The starting design is a 66-residue minibinder that lays two helices against a bacterial tautomerase cis-CaaD-like domain-containing protein.

Target: MPVYIVYAAVDRLSPGVKEVVARAITDAHRDLTGTNSFLAQIRFQEHEAGDVFHGGVRSTSDSIFVHGLNRLGRAPDVKRRLTERIVRDVAMAVSMPTRDVWVYIDELPATQMAEYGHILPEPGKEAEWLDRLPAADRDYMEAFSARGRARS

Starting binder: GEEELRRIHNAADAAIKVILDYLDRYGDDEDLAEINERAMRRALRAASLSSRALQGIKEVRRQRQQ

Modelled complex:
């Protein structure tokens, strides 16, 4: 139930690298929060090279920014571990130092978020929420899990 | 040159996709896990280095058009 937006310079991330980054963030979110992977969306937003400034000057550093949109209500330690995991795993996927990966996670009340046409449940209430959805919507959502990481 | 860097970049990206497909099919095979992880890390590094080199060529060209 998160959306993560990954900002990078145009052409900095090949399609294969984007796939590894998307899997890394999706797996990090599942592992730390218990949220099913098919509920995570990863988006890429590209900007012109040279459009990043640090200390008021154009940056010569190579960098990735990850902006997460998550539901309110998780424990501070869970949020810290999730953030640290995303930094580590994105840095590995892009093959860059962790100092060049910036991660900011914003939180919203679940009642202000809608996915697949439905208002989101509170964290930890996903199973009940799925059970109350129309079967067609549930089947549609679960097909992403089969496509993303199915062995068959 | 630039054309050679593009070939290197495309080859690295193709390798990443092949390793991802293998992991999707055989990800529980512990005997090959370390080999696949190492191969993936090398492919990711090659994609990153070639991407940065290609962006450097674009920047030099942009400056010379002034």
């Amino acid at each position: 139930m998160p959306v993560y937006i990954v900002y990078a310079a145009v052409d900095r991330l090949s399609p294969g690298v984007k796939e590894v980054v998307a899997r890394a963030i999706t797996d990090a979110h599942r592992d730390l929060t218990g949220t099913n992977s098919f509920l995570a969306q990863i988006r890429f937003q590209e900007h012109e090279a040279g459009d990043v400034f640090h200390g008021g000057v154009r940056s010569t550093s190579d960098s990735i920014f990850v902006h997460g949109l998550n539901r309110l209500g998780r424990a501070p330690d869970v949020k810290r571990r999730l953030t640290e995991r995303i930094v580590r795993d994105v840095a590995m996927a892009v093959s860059m130092p962790t100092r060049d990966v910036w991660v900011y996670i914003d939180e919203l009340p679940a009642t202000q978020m809608a996915e697949y046409g439905h208002i989101l449940p509170e964290p930890g209430k996903e199973a009940e929420w799925l059970d109350r959805l129309p079967a067609a919507d549930r089947d549609y959502m679960e097909a992403f899990s089969a496509r993303g990481r199915a062995r068959s | 040159g630039e054309e050679e860097l593009r070939r290197i970049h495309n080859a690295a990206d193709a390798a990443i996709k092949v390793i991802l497909d293998y992991l999707d099919r055989y990800g529980d095979d512990e005997d090959l896990a370390e080999i696949n992880e190492r191969a993936m890390r090398r492919a990711l590094r090659a994609a990153s280095l070639s991407s940065r080199a290609l962006q450097g060529i674009k920047e030099v060209r942009r400056q010379r058009q002034q």

All structures and binding changes here are computed, not observed. The binder's first helix runs along target residues Ser14 to Arg23. Its second covers the target's Val20 and Ala93, then reaches the loop from Val10 to Arg12. Each mutant is made from the baseline, the best design so far.

Carrying glutamate in place of Asp13 and proline in place of Val18, the binder is predicted to attach far less firmly. Asp13 hydrogen-bonds to the target's Ser14 and Gly16 backbone, while Val18 has no steady contact. No reliable pose emerges; glutamate may overreach, or proline may disrupt the first helix.

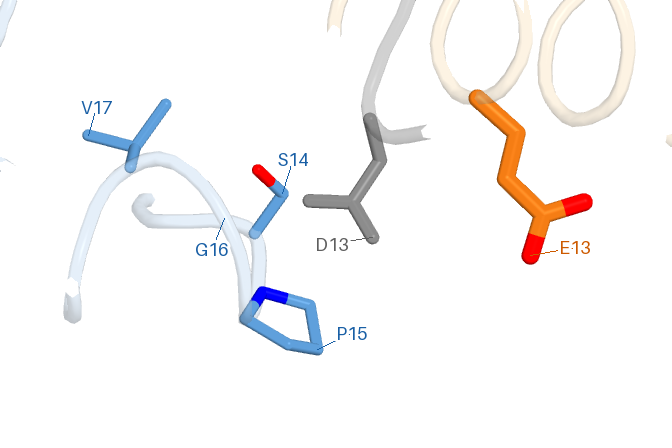
Glutamate (orange) in place of Asp13 (gray), overlaid on the baseline pose beside target Ser14 and Gly16 (blue). Only one of the repeated predictions is pictured each time, with dashes for its possible hydrogen bonds; only those that persist from model to model count as bonds in the text.

For glutamate in place of Asp24 and tyrosine in place of Arg52, the computed result is a large loss in binding. The original residues form salt bridges with the target's Arg23 and Asp62, respectively. Disturbing these may explain why the mutant cannot be placed with confidence.

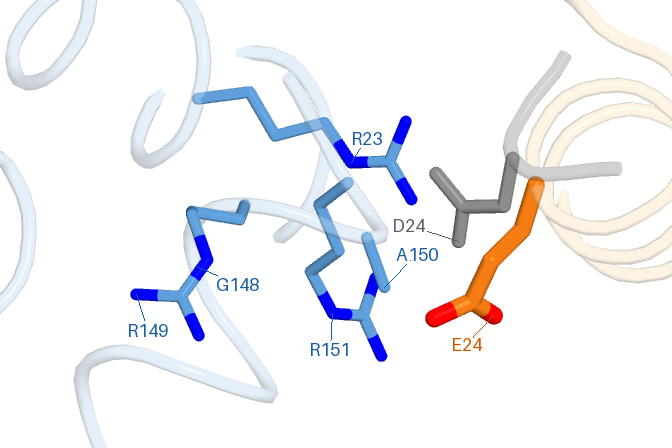
Glutamate in place of Asp24, near target Arg23 and Arg151.

The mutant with histidine in place of Ile16 and threonine in place of Asp24 is expected to bind far worse. Its pose is uncertain. Polar histidine may suit the target's Gly16 less well than isoleucine, and threonine cannot keep the salt bridge to Arg23.

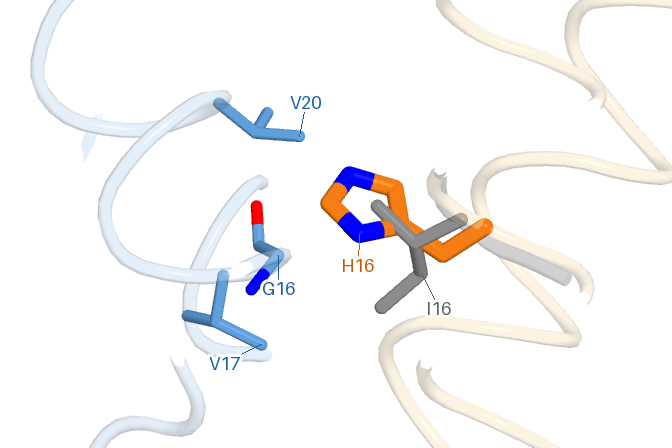
Histidine in place of Ile16, overlaid near target Gly16 and Val20.

The swaps are serine in place of Asp13 and arginine in place of Lys58. Predicted verdict: strongly destabilizing for binding. No convincing complex forms. Arginine keeps the charge that pairs with the target's Asp11, so suspicion falls on the lost aspartate, though neither swap is isolated.

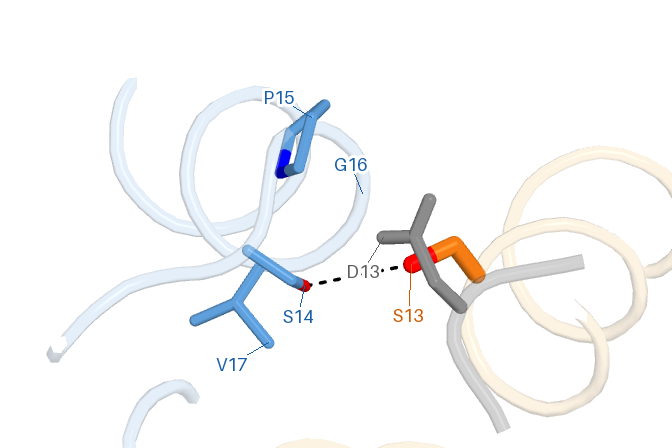
Serine in place of Asp13, near target Ser14 and Gly16.

With tryptophan in place of both Ser48 and Arg52, the modelled binder attaches far less firmly. Ser48 hydrogen-bonds to the target's Arg12 and Val94 backbone, and Arg52 pairs with its Asp62. Bulky rings may crowd this polar patch, and the pose is unresolved.

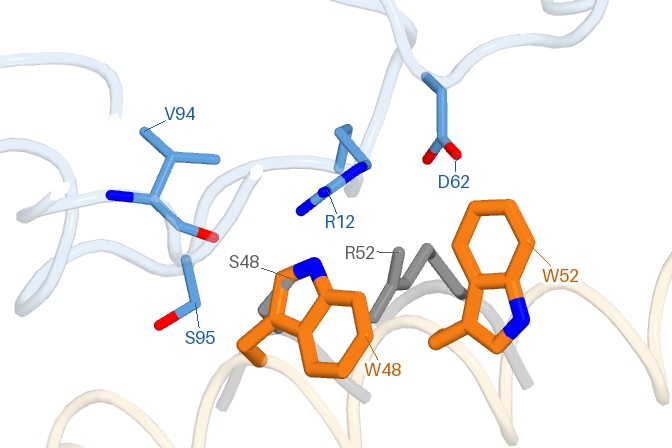
Tryptophans in place of Ser48 and Arg52, near target Arg12, Asp62 and Val94.

For phenylalanine in place of Leu44 and tryptophan in place of Gln55, predicted binding falls far below the baseline. Leu44 rests on the target's Val20 and Ala93, and Gln55 hydrogen-bonds to its Val10 backbone. Either ring may be too large, but there is no dependable pose to check.

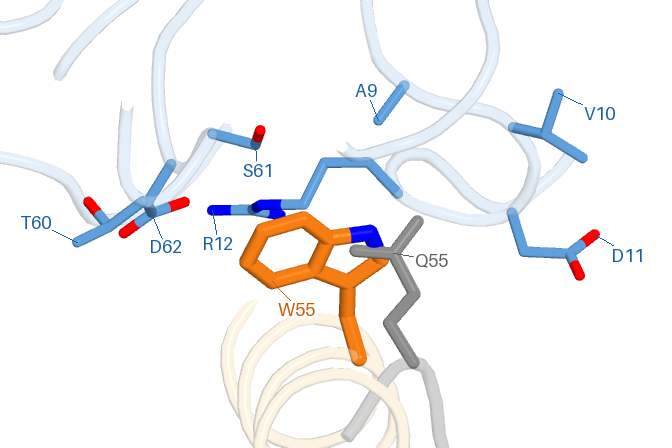
Tryptophan in place of Gln55, near target Val10, Asp11 and Arg12.

The mutant with tryptophan in place of Asp28 and aspartate in place of Arg52 is predicted to bind far worse. Its placement is unclear. Asp28 lies in a binder loop without steady target contact, whereas reversing the charge at 52 plausibly repels the target's Asp62.

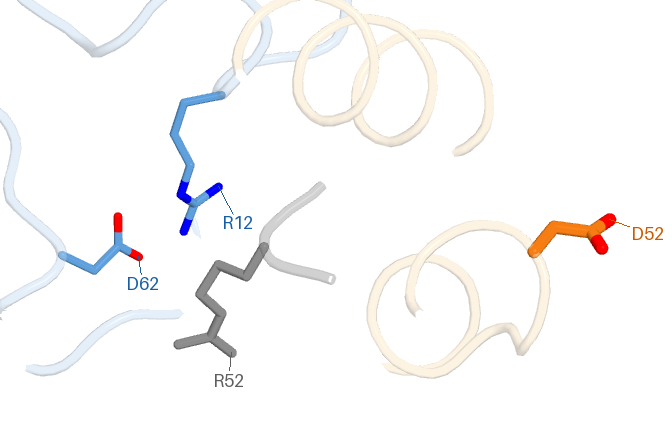
Aspartate in place of Arg52, overlaid near target Arg12 and Asp62.

Next come phenylalanine in place of Met40 and alanine in place of Ser48. Computed verdict: destabilizing for binding. Phenylalanine still touches the target's Val20, but alanine gives up serine's hydrogen bonds and only grazes the surface. That loss may outweigh a new salt bridge from binder Asp24 to target Arg151.

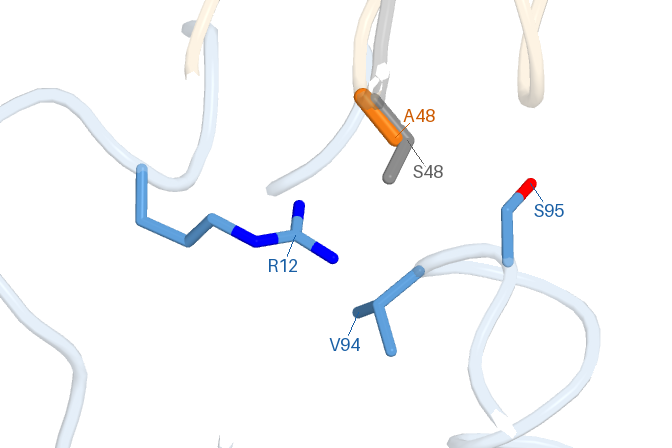
Alanine in place of Ser48, near target Arg12, Val94 and Ser95.

Carrying leucine in place of Ala39 and asparagine in place of Ser48, the binder is expected to attach far more firmly. Position 39 has no lasting target contact before or after. Asparagine keeps serine's hydrogen-bond partners and adds the target's Ser95 and Ala93 backbone, so its longer amide probably drives the gain. Both swaps enter the baseline.

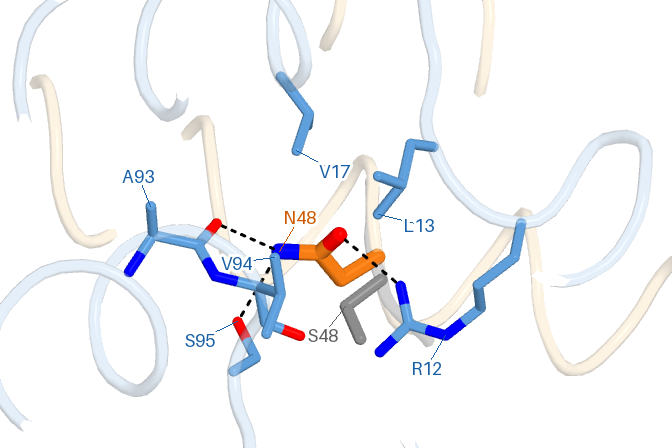
Asparagine in place of Ser48, near target Arg12, Ala93, Val94 and Ser95.

For tryptophan in place of Asp13 and serine in place of Arg45, the modelled result is a large loss in binding. No trustworthy pose results. Arg45 merely brushes the target's Ser95, so losing aspartate's hydrogen bonds seems the likelier cause.

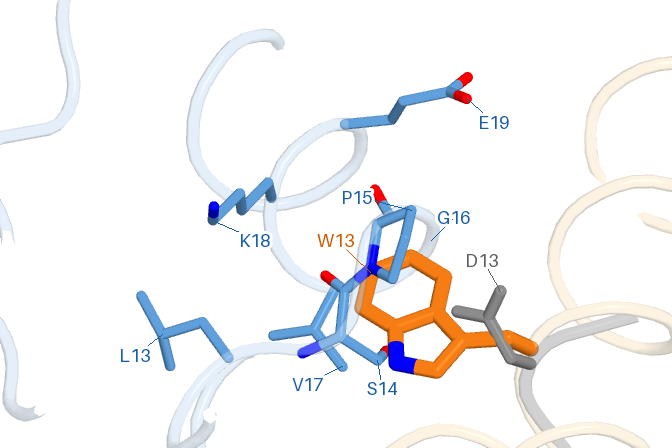
Tryptophan in place of Asp13, overlaid near target Ser14, Pro15 and Gly16.

The mutant with leucine in place of Asn36 and methionine in place of Gln55 is predicted to bind better. Methionine trades the hydrogen bond to target Val10 for packing on Asp11, while still touching Arg12. Position 36 stays off the interface, though leucine may steady the second helix. Both swaps carry forward.

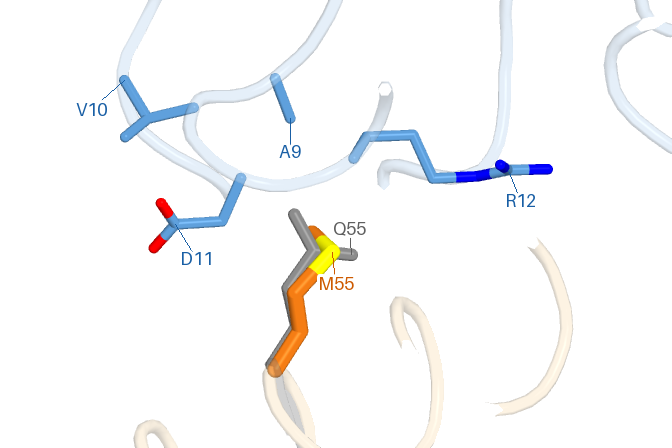
Methionine in place of Gln55, near target Val10, Asp11 and Arg12.

The swaps are phenylalanine in place of Leu44 and tyrosine in place of Arg52. Predicted verdict: strongly destabilizing for binding. The mutant finds no clear seat. Phenylalanine may not fit where leucine meets the target's Val17, Val20 and Ala93, and tyrosine cannot form the salt bridge to Asp62.

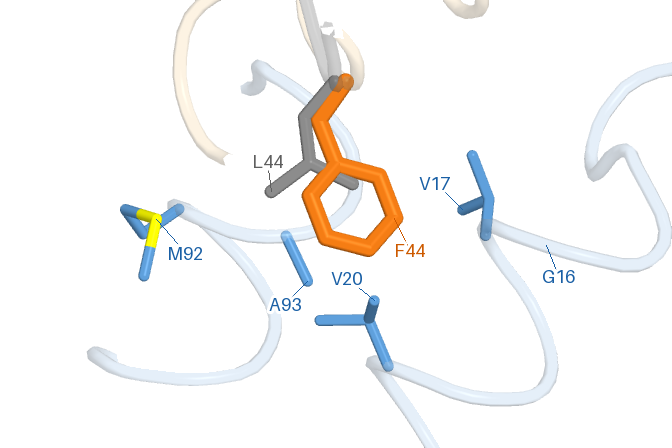
Phenylalanine in place of Leu44, overlaid near target Val17, Val20 and Ala93.

With phenylalanine in place of Lys17 and isoleucine in place of Ala46, the modelled binder attaches more firmly. The ring keeps lysine's contacts with the target's Pro15 and Gly16 and extends to Glu19, while binder Leu44 gains target Met92. Position 46 has no steady contact, so broader packing is the likely reason. Both swaps join the baseline.

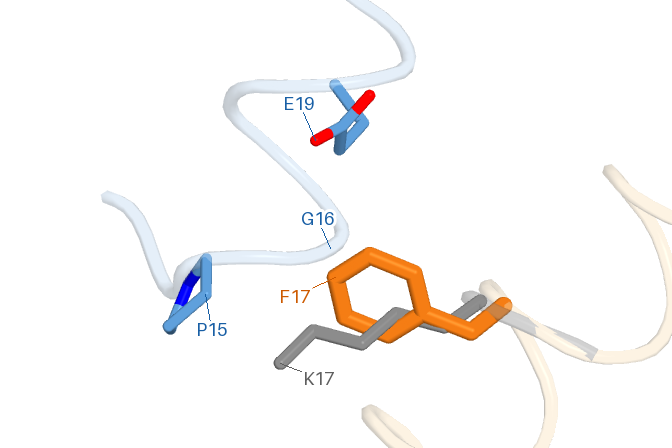
Phenylalanine in place of Lys17, near target Pro15, Gly16 and Glu19.

For threonine in place of Asp13 and valine in place of Arg52, computed binding shows a loss against the baseline. Threonine hydrogen-bonds to the target's Ser14 but no longer to its Gly16 backbone. Valine removes a like charge beside target Arg12 but forfeits the Asp62 salt bridge.

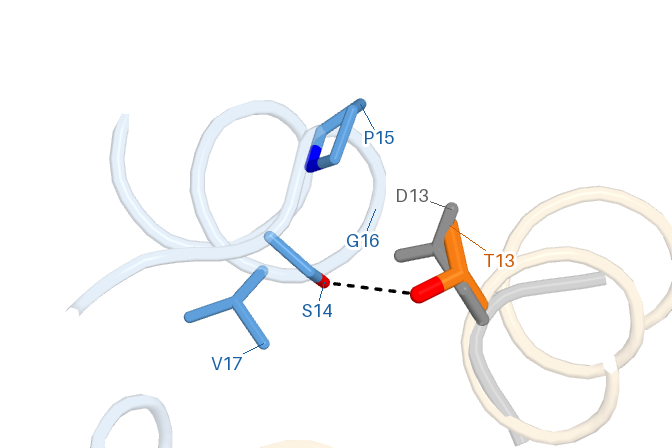
Threonine in place of Asp13, near target Ser14, Pro15 and Gly16.

The mutant with lysine in place of Asp13 and arginine in place of Met55 is expected to bind far worse. Its pose is in doubt. Lysine cannot accept hydrogen bonds as aspartate does, and arginine may repel the target's Arg12, where methionine packs.

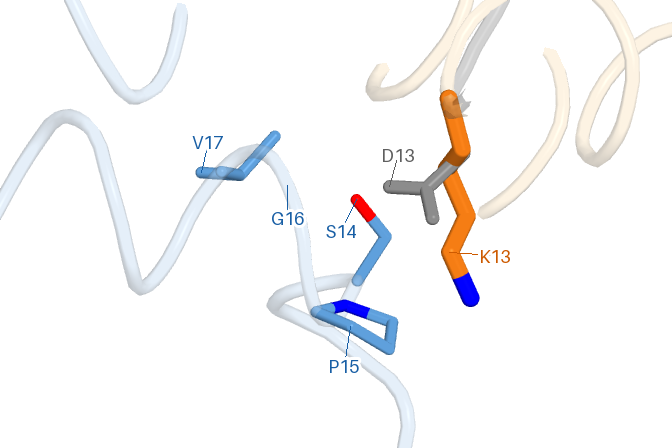
Lysine in place of Asp13, overlaid near target Ser14 and Gly16.

Next come glutamate in place of Phe17 and glutamine in place of Met55. Modelled verdict: destabilizing for binding. Glutamate loses the ring's contacts, and glutamine regains the target's Val10 backbone but stops packing on Asp11. This fits a preference for nonpolar side chains, without separating the positions.

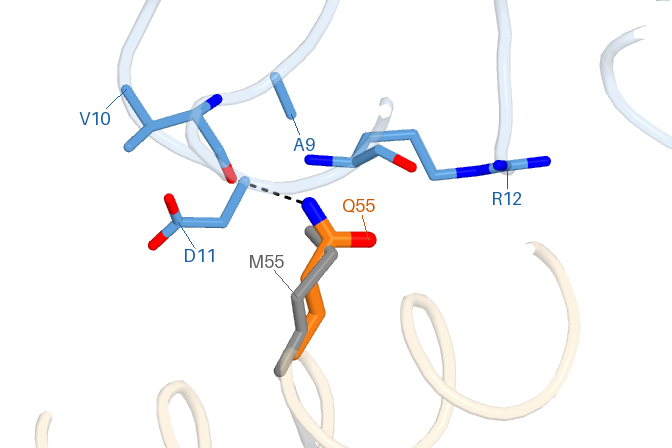
Glutamine in place of Met55, near target Val10, Asp11 and Arg12.

Carrying valine in place of Leu20 and tyrosine in place of Asp24, the binder is predicted to attach less firmly. The shorter valine still meets the target's Glu19 and Arg23 but misses its Val20. Tyrosine exchanges the Arg23 salt bridge for contact with target Gly148, and binder Leu44 loses target Met92.

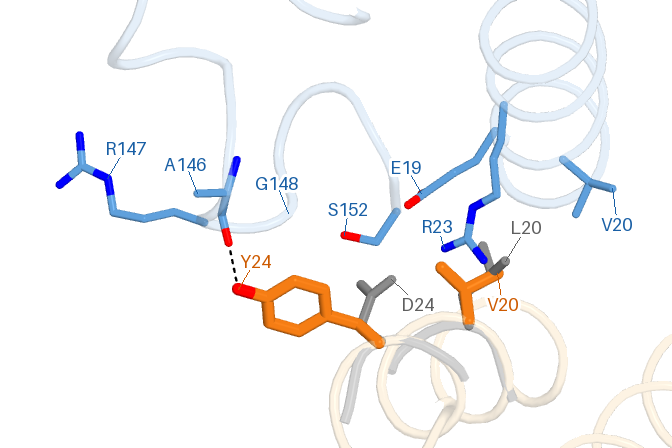
Valine and tyrosine in place of Leu20 and Asp24, near target Val20, Arg23 and Gly148.

For lysine in place of Arg45 and leucine in place of Met55, computed binding is about level with the baseline. Lysine skims the target's Ser95 as arginine does, and leucine covers Asp11 and Arg12 like methionine. Binder Leu44 and Asn48 shed some contacts at no evident cost. Neither swap is kept.

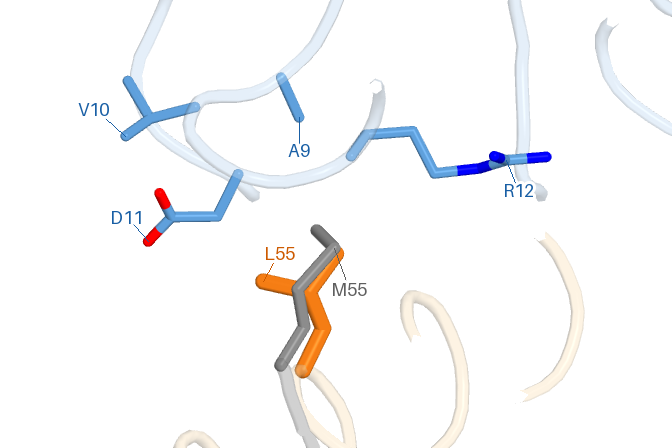
Leucine in place of Met55, near target Asp11 and Arg12.

The best design overall carries Phe17, Leu36, Leu39, Ile46, Asn48 and Met55. It has a confidently modelled interface and is predicted to bind far better than the start.

Final binder: GEEELRRIHNAADAAIFVILDYLDRYGDDEDLAEILERLMRRALRIANLSSRALMGIKEVRRQRQQ

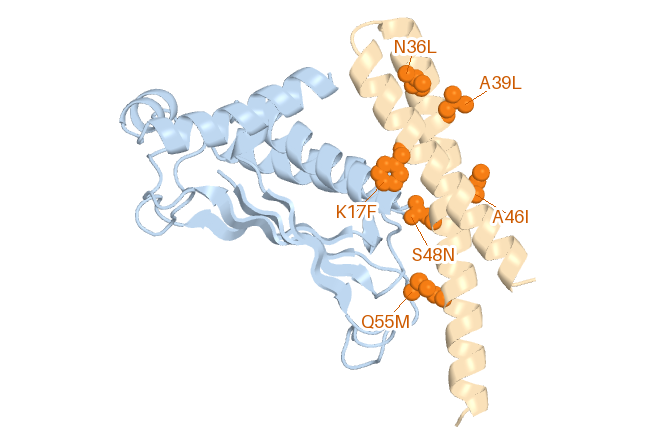
The final complex, with the target pale blue, the binder pale orange and the swapped side chains as orange spheres.

On the binder's first helix, the predictions favor aspartate at 13 for the target's Ser14 and Gly16 backbone, nonpolar Ile16, Phe17 and Leu20 over the target's Pro15 to Val20, and aspartate at 24 facing its Arg23. On the second, they favor leucine at 44 in the hydrophobic patch around target Val20, and asparagine at 48 bonding to target Arg12 and Ala93 through Ser95. Arginine at 52 suits the target's Asp62, while methionine or leucine at 55 lies along Asp11 and Arg12, with binder Lys58 supplying a salt bridge nearby.

They argue against replacing Asp13, removing the charges at 24 and 52, putting aromatic rings at 44, 48 or 52, and placing proline within a helix. Because the swaps all come in pairs, each single-position preference remains an inference.